Side-chain changes in a nanobody designed against the antitoxin RelB

A tryptophan at the very end of the chain is the most distinctive residue of the site examined on the addiction module antitoxin RelB, from the Parcubacteria group. All structures, and every gain, loss or neutral effect described here, were computed rather than measured.

Target sequence: MAQPQTGVEIKYHPLVFRVDIPKLDKAVRERIKISIEKKLAIAPLLYGIPLRNELRPLRKVRIGDYRILFLLEDMEVFIIAIGNRKEIYKLTKKRIQVYTIW

Starting nanobody: EVQLVESGGGLVRAGGSLRLSCAASLRPVDLRFYIMGWFRQDPGKEREFVAAIQMLLGKTSYPDSVKGRFTISKDNARNAVYLQMNNLKPEDTAVYYCAVGNRYPTDPESYDYWGQGTQVTVSS

Co-folded model of the target and the binder:
Amino acid sequence: MAQPQTGVEIKYHPLVFRVDIPKLDKAVRERIKISIEKKLAIAPLLYGIPLRNELRPLRKVRIGDYRILFLLEDMEVFIIAIGNRKEIYKLTKKRIQVYTIW
Amino acid sequence: EVQLVESGGGLVRAGGSLRLSCAASLRPVDLRFYIMGWFRQDPGKEREFVAAIQMLLGKTSYPDSVKGRFTISKDNARNAVYLQMNNLKPEDTAVYYCAVGNRYPTDPESYDYWGQGTQVTVSS
């Protein structure tokens, strides 16, 4: 890591705690917790991979078959969703409730 | 409950520019799952949709009447939105209202909270 980002604030979509985390087994929860503490809280720009298309400007972190999708703004990491790579993108689109422009 | 404060209105000659600001004063509500919009109204007429922005991802919407001339932008850290109005025309004269809502950006009934309005007057 070239330079840590001190002062990074982590916030969560309410459904992360109510829906996403309870689905995970204990070992996966611990790996995700460590990734948040060691990667996102320290250097979210370095570890966060930008998403494309309708999910811009969200970013992701890869943890095995799992993903953390988040928004980075003004030294704040806003975690939108955590889940399996096979379902996470559809889940996230639904969760952000993007309305059609006329 | 959200309190909205508009500013930046005034008198300008046709072809000029104005920048409107709207700051939301929020108690424990995160605006990122809402849309913020601007509407305008002439006396005796219905409110007209002007611009909207989705606060999470920054997606925007404009009617044809202002597209290319008006730009909405956001600052999530300050719970604020801005409306840059360029190449103003006399028909842009109206009271401009900031609003917070969800679901449908063009429908005033989708907006739950409204500002007091700021007057924009464009002279010939």

Nanobody positions were numbered sequentially, not by an antibody scheme. Each round modified the best design so far and was compared with it. The starting design had no reliable modelled pose.

1. R103E reversed a charge in the nanobody's CDR3, where the arginine had no assignable contacts. Predicted affinity was essentially unchanged, and the change was dropped. The pose remained uncertain.

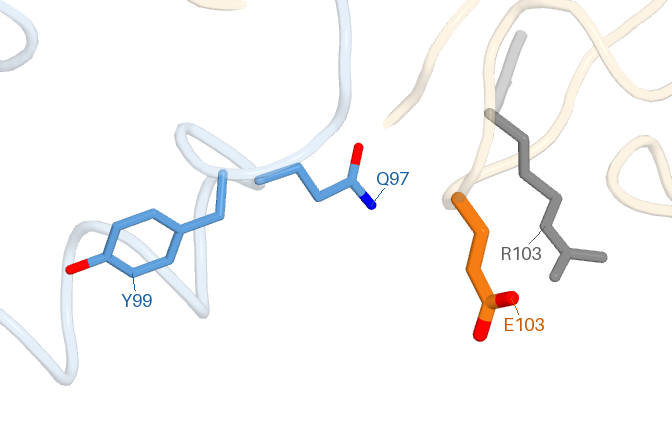
R103E near target Q97 and Y99, with the old side chain in gray, the new one in orange and target residues in blue. Each close-up shows one of several predicted models, with close polar atoms joined by dashes; the discussion ignores those that don't recur across predictions.

2. L56Y replaced a CDR2 leucine, also without known partners, with a larger aromatic residue. The predicted effect was negative, and leucine stayed. No dependable pose emerged to explain why.

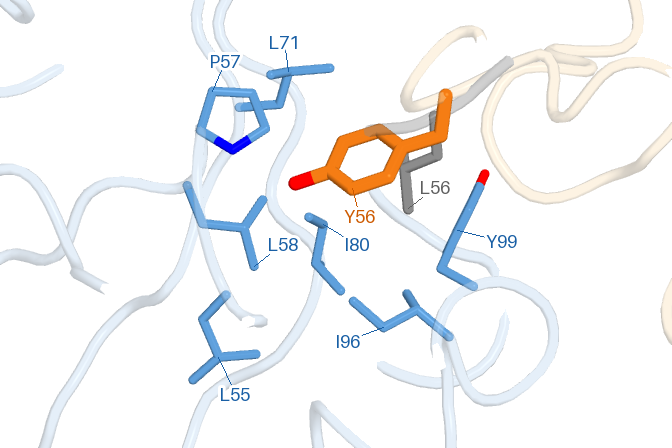
L56Y near target L58, L71, I80 and I96.

3. R103V/Y104V/P105Y rewrote three consecutive CDR3 residues whose contacts were undefined. The set was expected to reduce affinity and was discarded. The complex was still unresolved, and no single change could be blamed.

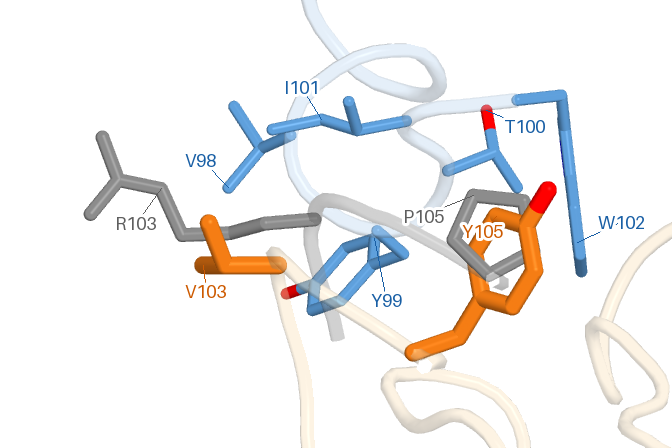
R103V and P105Y beside target residues V98 to W102.

4. P105F exchanged only the CDR3 proline, which had no established contacts. Predicted affinity rose, and this became the best design so far. A credible pose appeared, with F105 lying against target V98 and forming a backbone-to-backbone hydrogen bond with target Y99. Unlike proline, phenylalanine has a backbone NH and a large nonpolar face, and either may have helped.

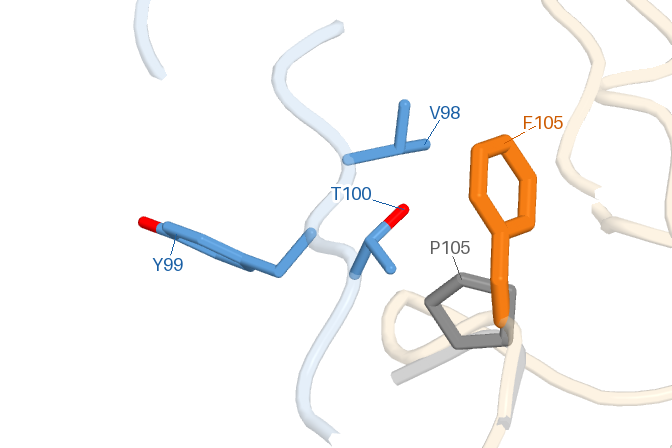
P105F near target V98, Y99 and T100, with the old binder laid onto the new pose.

5. R32G removed a CDR1 side chain that formed salt bridges with target E73 and E76 and rested on F78, although it lay near the like-charged K11. A predicted loss followed, so arginine was retained. The pose became uncertain, probably because glycine offered neither charge pairing nor packing.

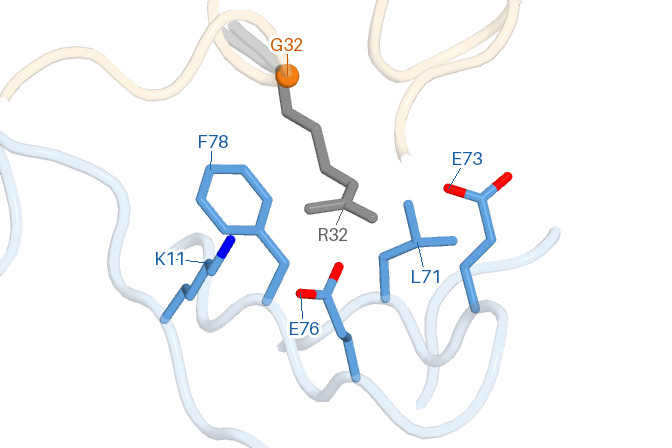
R32G laid onto the earlier pose, near target K11, E73, E76 and F78.

6. L56I altered the branching of the CDR2 leucine, which contacted target F78, I80 and I96. The predicted effect was neutral, and the change was not kept. Isoleucine reached only I80, but new contacts from nanobody L57 to target L58 and from nanobody N76 to target E73 may have compensated.

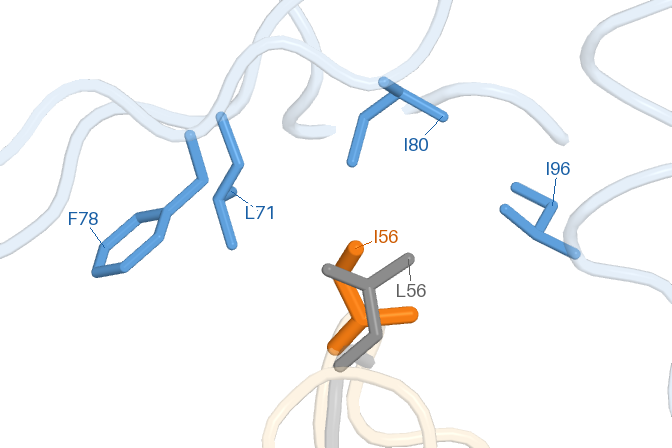
L56I among target L71, F78, I80 and I96.

7. F33N put a small polar amide in place of a CDR1 ring that sat against target H13 and P14. Predicted affinity fell sharply, and the variant was set aside. No reliable pose remained, suggesting that asparagine was a poor substitute for nonpolar contact here.

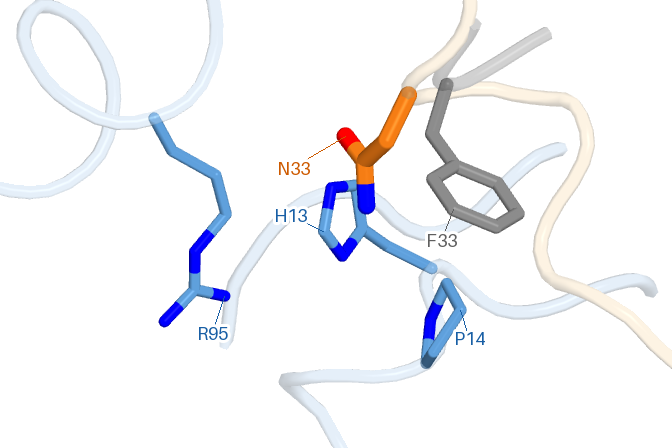
F33N laid onto the earlier pose, near target H13, P14 and R95.

8. R32K/I35L/Y104D spanned CDR1 and CDR3. Nanobody R32 had paired with target E73 and E76, I35 had grazed target V98, and Y104 had leaned on target Y99 and I101. The combination was predicted to diminish binding greatly and was abandoned. The pose was lost, and the three contributions could not be separated.

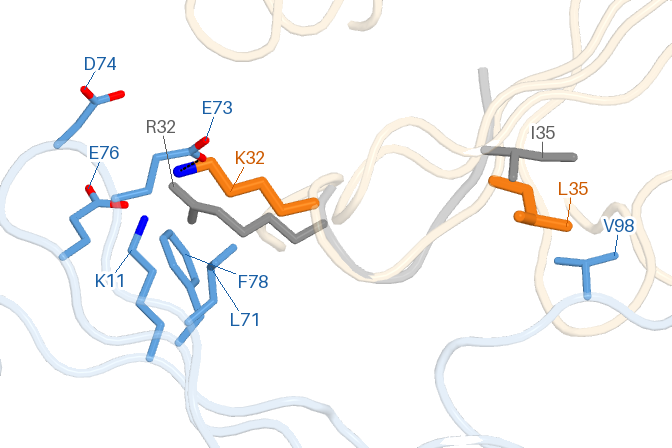
R32K and I35L with target E73, E76, F78 and V98.

9. F105A cut back to a methyl group the CDR3 residue that touched target V98 and bonded to the backbone of Y99. The predicted effect was negative, and phenylalanine stayed. Alanine gave no dependable pose despite having a backbone NH, which implied that the ring itself mattered.

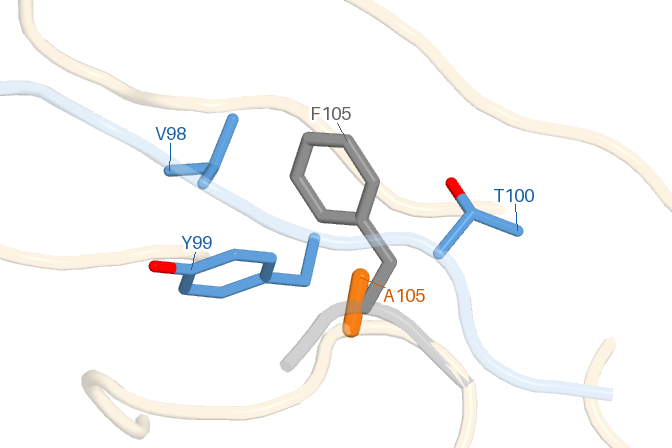
F105A laid onto the earlier pose, near target V98, Y99 and T100.

10. F33V substituted a compact, branched side chain for the CDR1 ring against target H13 and P14. The predicted gain was large, making this the best design so far. Valine kept only the H13 contact, while nanobody L56 additionally reached target L71. Taken with F33N, this suggested that the position suited a smaller but still nonpolar residue, which may have let neighboring loops settle closer.

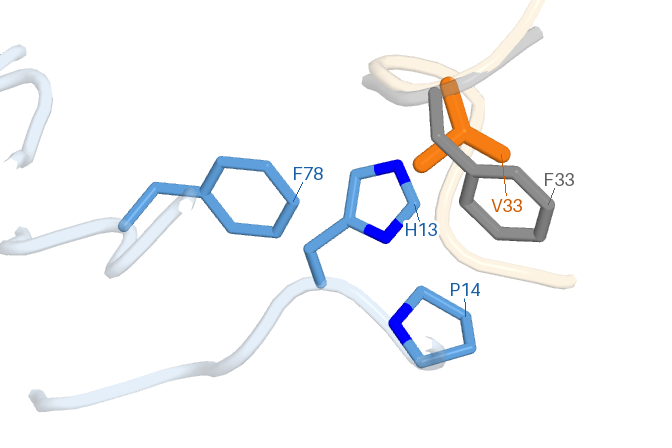
F33V near target H13, P14 and F78.

11. F105T placed a small hydroxyl-bearing residue at the CDR3 position contacting target V98 and Y99. It was expected to reduce affinity and was not adopted. Threonine made no stable contact, and the pose shifted: nanobody R103 left target Y99, Q54 left V98, and nanobody I35, Q54 and K59 met target W102 instead. As with alanine, a small side chain seemed unable to hold CDR3 in place.

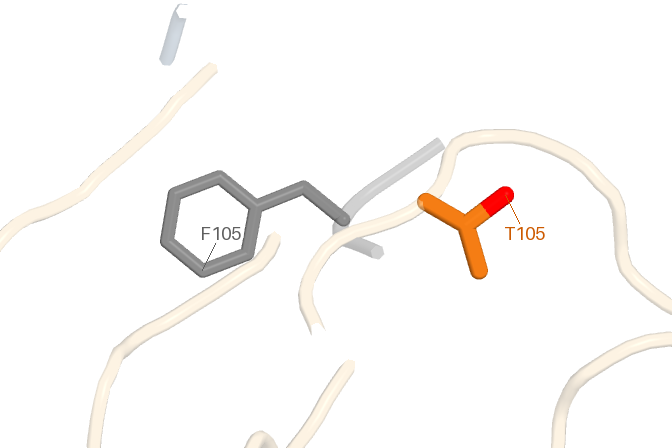
F105T with the old binder laid onto the new pose and no target residue close enough to be drawn.

12. R32K/R103K/Y104N again combined CDR1 and CDR3 changes. Nanobody R32 had paired with target E76 and touched F78 near K11, R103 had packed and backbone-bonded with target Y99, and Y104 had contacted target Y99 and I101. The set was predicted to boost binding and became the best design so far. K32 bridged both E73 and E76 without the close approach to K11, and nanobody V33 gained target F78. K103 kept the Y99 contacts and added hydrogen bonds to the backbone of target K94, R95 and Q97, while N104 only brushed the tyrosine's former partners. Lysine's ammonium group plausibly suited the carbonyls at this helix end, but no change was tested alone, and R32K had also been part of the predicted loss in round 8.

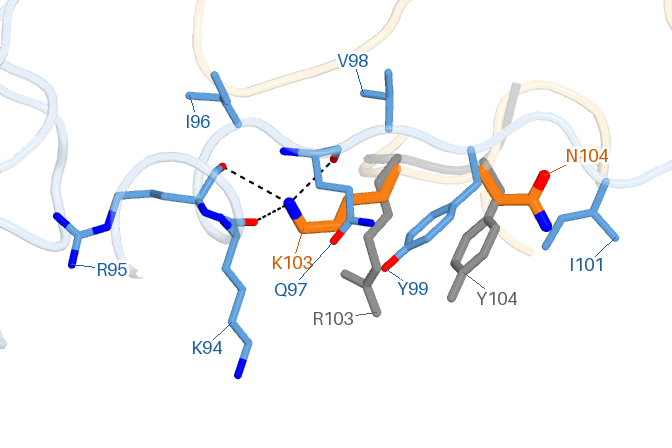
R103K and Y104N beside target K94, R95, Q97, Y99 and I101.

13. K32R/N104Y/D107T restored two earlier residues and removed a CDR3 charge. Nanobody K32 had engaged target E73, E76 and F78, N104 had lightly touched target Y99 and I101, and D107 had no stable partner. Predicted affinity dropped steeply, and none of the changes was kept. R32 preserved the lysine's contacts, but Y104 and T107 made no lasting ones. The pose shifted much as in round 11, separating nanobody F49, Q54 and S61 from target W102, V98 and T100, respectively. Which change drove the shift was unclear.

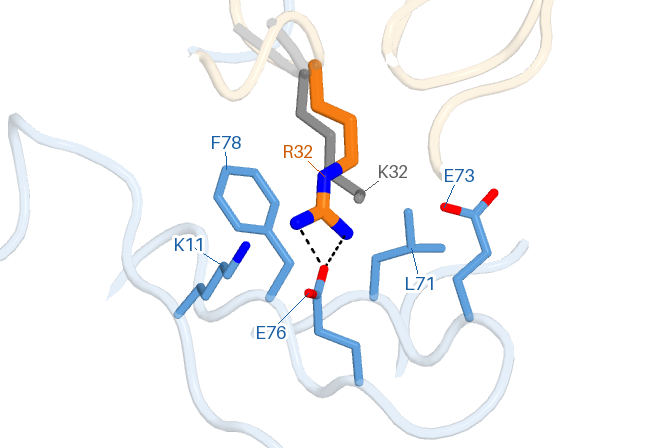
K32R near target K11, E73, E76 and F78.

14. T106P replaced a CDR3 threonine that packed against target T100 and W102 and hydrogen-bonded to the backbone of I101. A large predicted loss resulted, and threonine stayed. The pose could no longer be defined, possibly because proline constrained the loop and could donate no hydrogen bond.

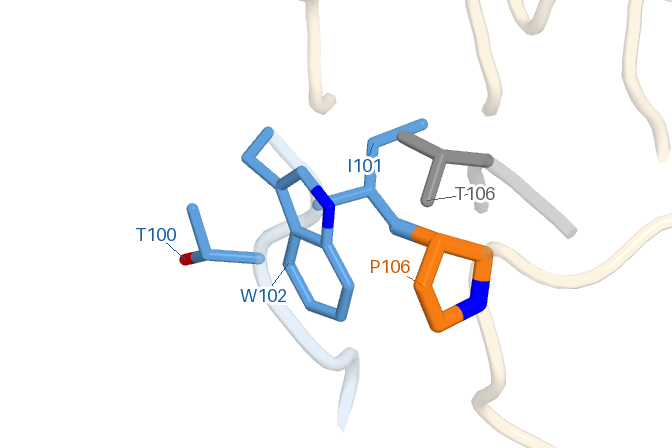
T106P near target T100, I101 and W102.

15. T106A shortened the same threonine, the partner of target T100, I101 and W102. Predicted affinity held about level, and the change was not carried forward. Alanine retained only W102, and nanobody F105 lost its packing on target Y99. However, nanobody N104 now packed on target Y99 and I101 and bonded to the I101 backbone, perhaps replacing the threonine's hydrogen bond.

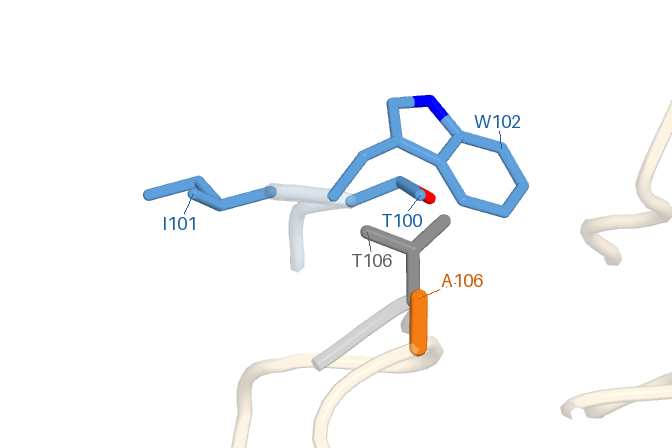
T106A near target T100, I101 and W102.

16. T106I put a larger, wholly nonpolar side chain in that threonine's place beside target T100, I101 and W102. The predicted effect was negative, and the variant was dropped. Isoleucine still touched T100 and W102 but lost the hydrogen bond. Although nanobody F105 gained target T100, nanobody F49, L56 and S61 lost target W102, I80 and T100, respectively. Since alanine was tolerated, added bulk was a likelier cause than the missing hydroxyl alone.

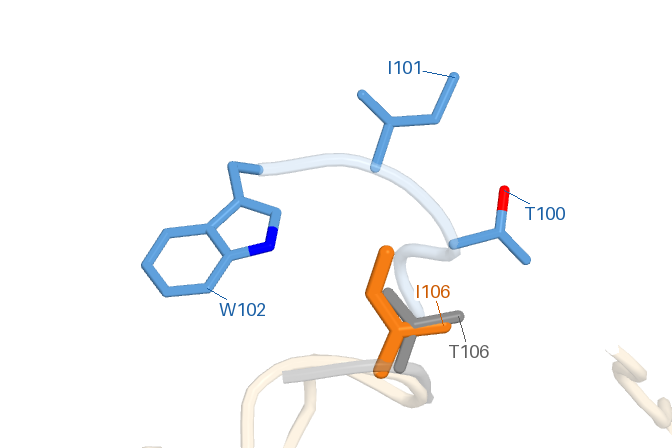
T106I near target T100, I101 and W102.

The best design overall came from round 12 and carried R32K/F33V/R103K/Y104N/P105F. Its predicted affinity was far above that of the starting design, and its modelled interface was moderately confident.

Final nanobody: EVQLVESGGGLVRAGGSLRLSCAASLRPVDLKVYIMGWFRQDPGKEREFVAAIQMLLGKTSYPDSVKGRFTISKDNARNAVYLQMNNLKPEDTAVYYCAVGNKNFTDPESYDYWGQGTQVTVSS

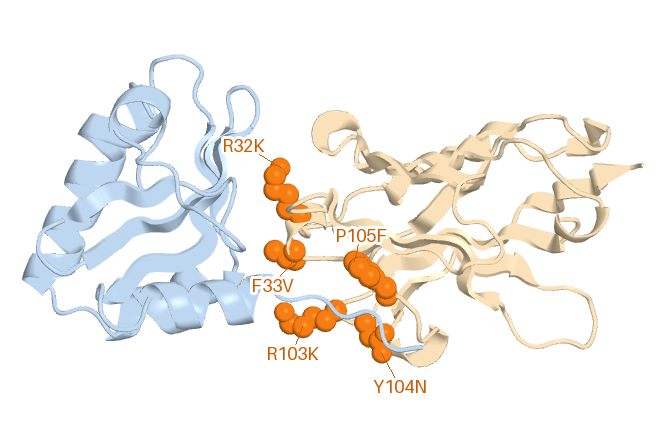
The final complex, with the target in pale blue, the nanobody in pale orange and the side chains that differ from the start as orange spheres.

Along the target's C-terminal tail, the predictions favored phenylalanine at nanobody position 105, against V98 and Y99, and a small residue, threonine or alanine, at 106 beside W102. Lysine at 103 bonded to the nearby target backbone, although its benefit was seen only in combination. Nanobody F49 and P63 also packed on W102, Q54 and K59 lay against V98, and S61 bonded to T100.

On the target's strands and the adjoining loop, the predictions favored a positive charge at nanobody position 32 facing E73 and E76, with E73 also paired to nanobody K74. They favored compact, nonpolar valine at 33 against target H13 and F78, and leucine or isoleucine at 56 in the hydrophobic patch around target I80. They weighed against glycine at 32, asparagine at 33, tyrosine at 56, small residues or proline at 105, and proline or the bulkier isoleucine at 106.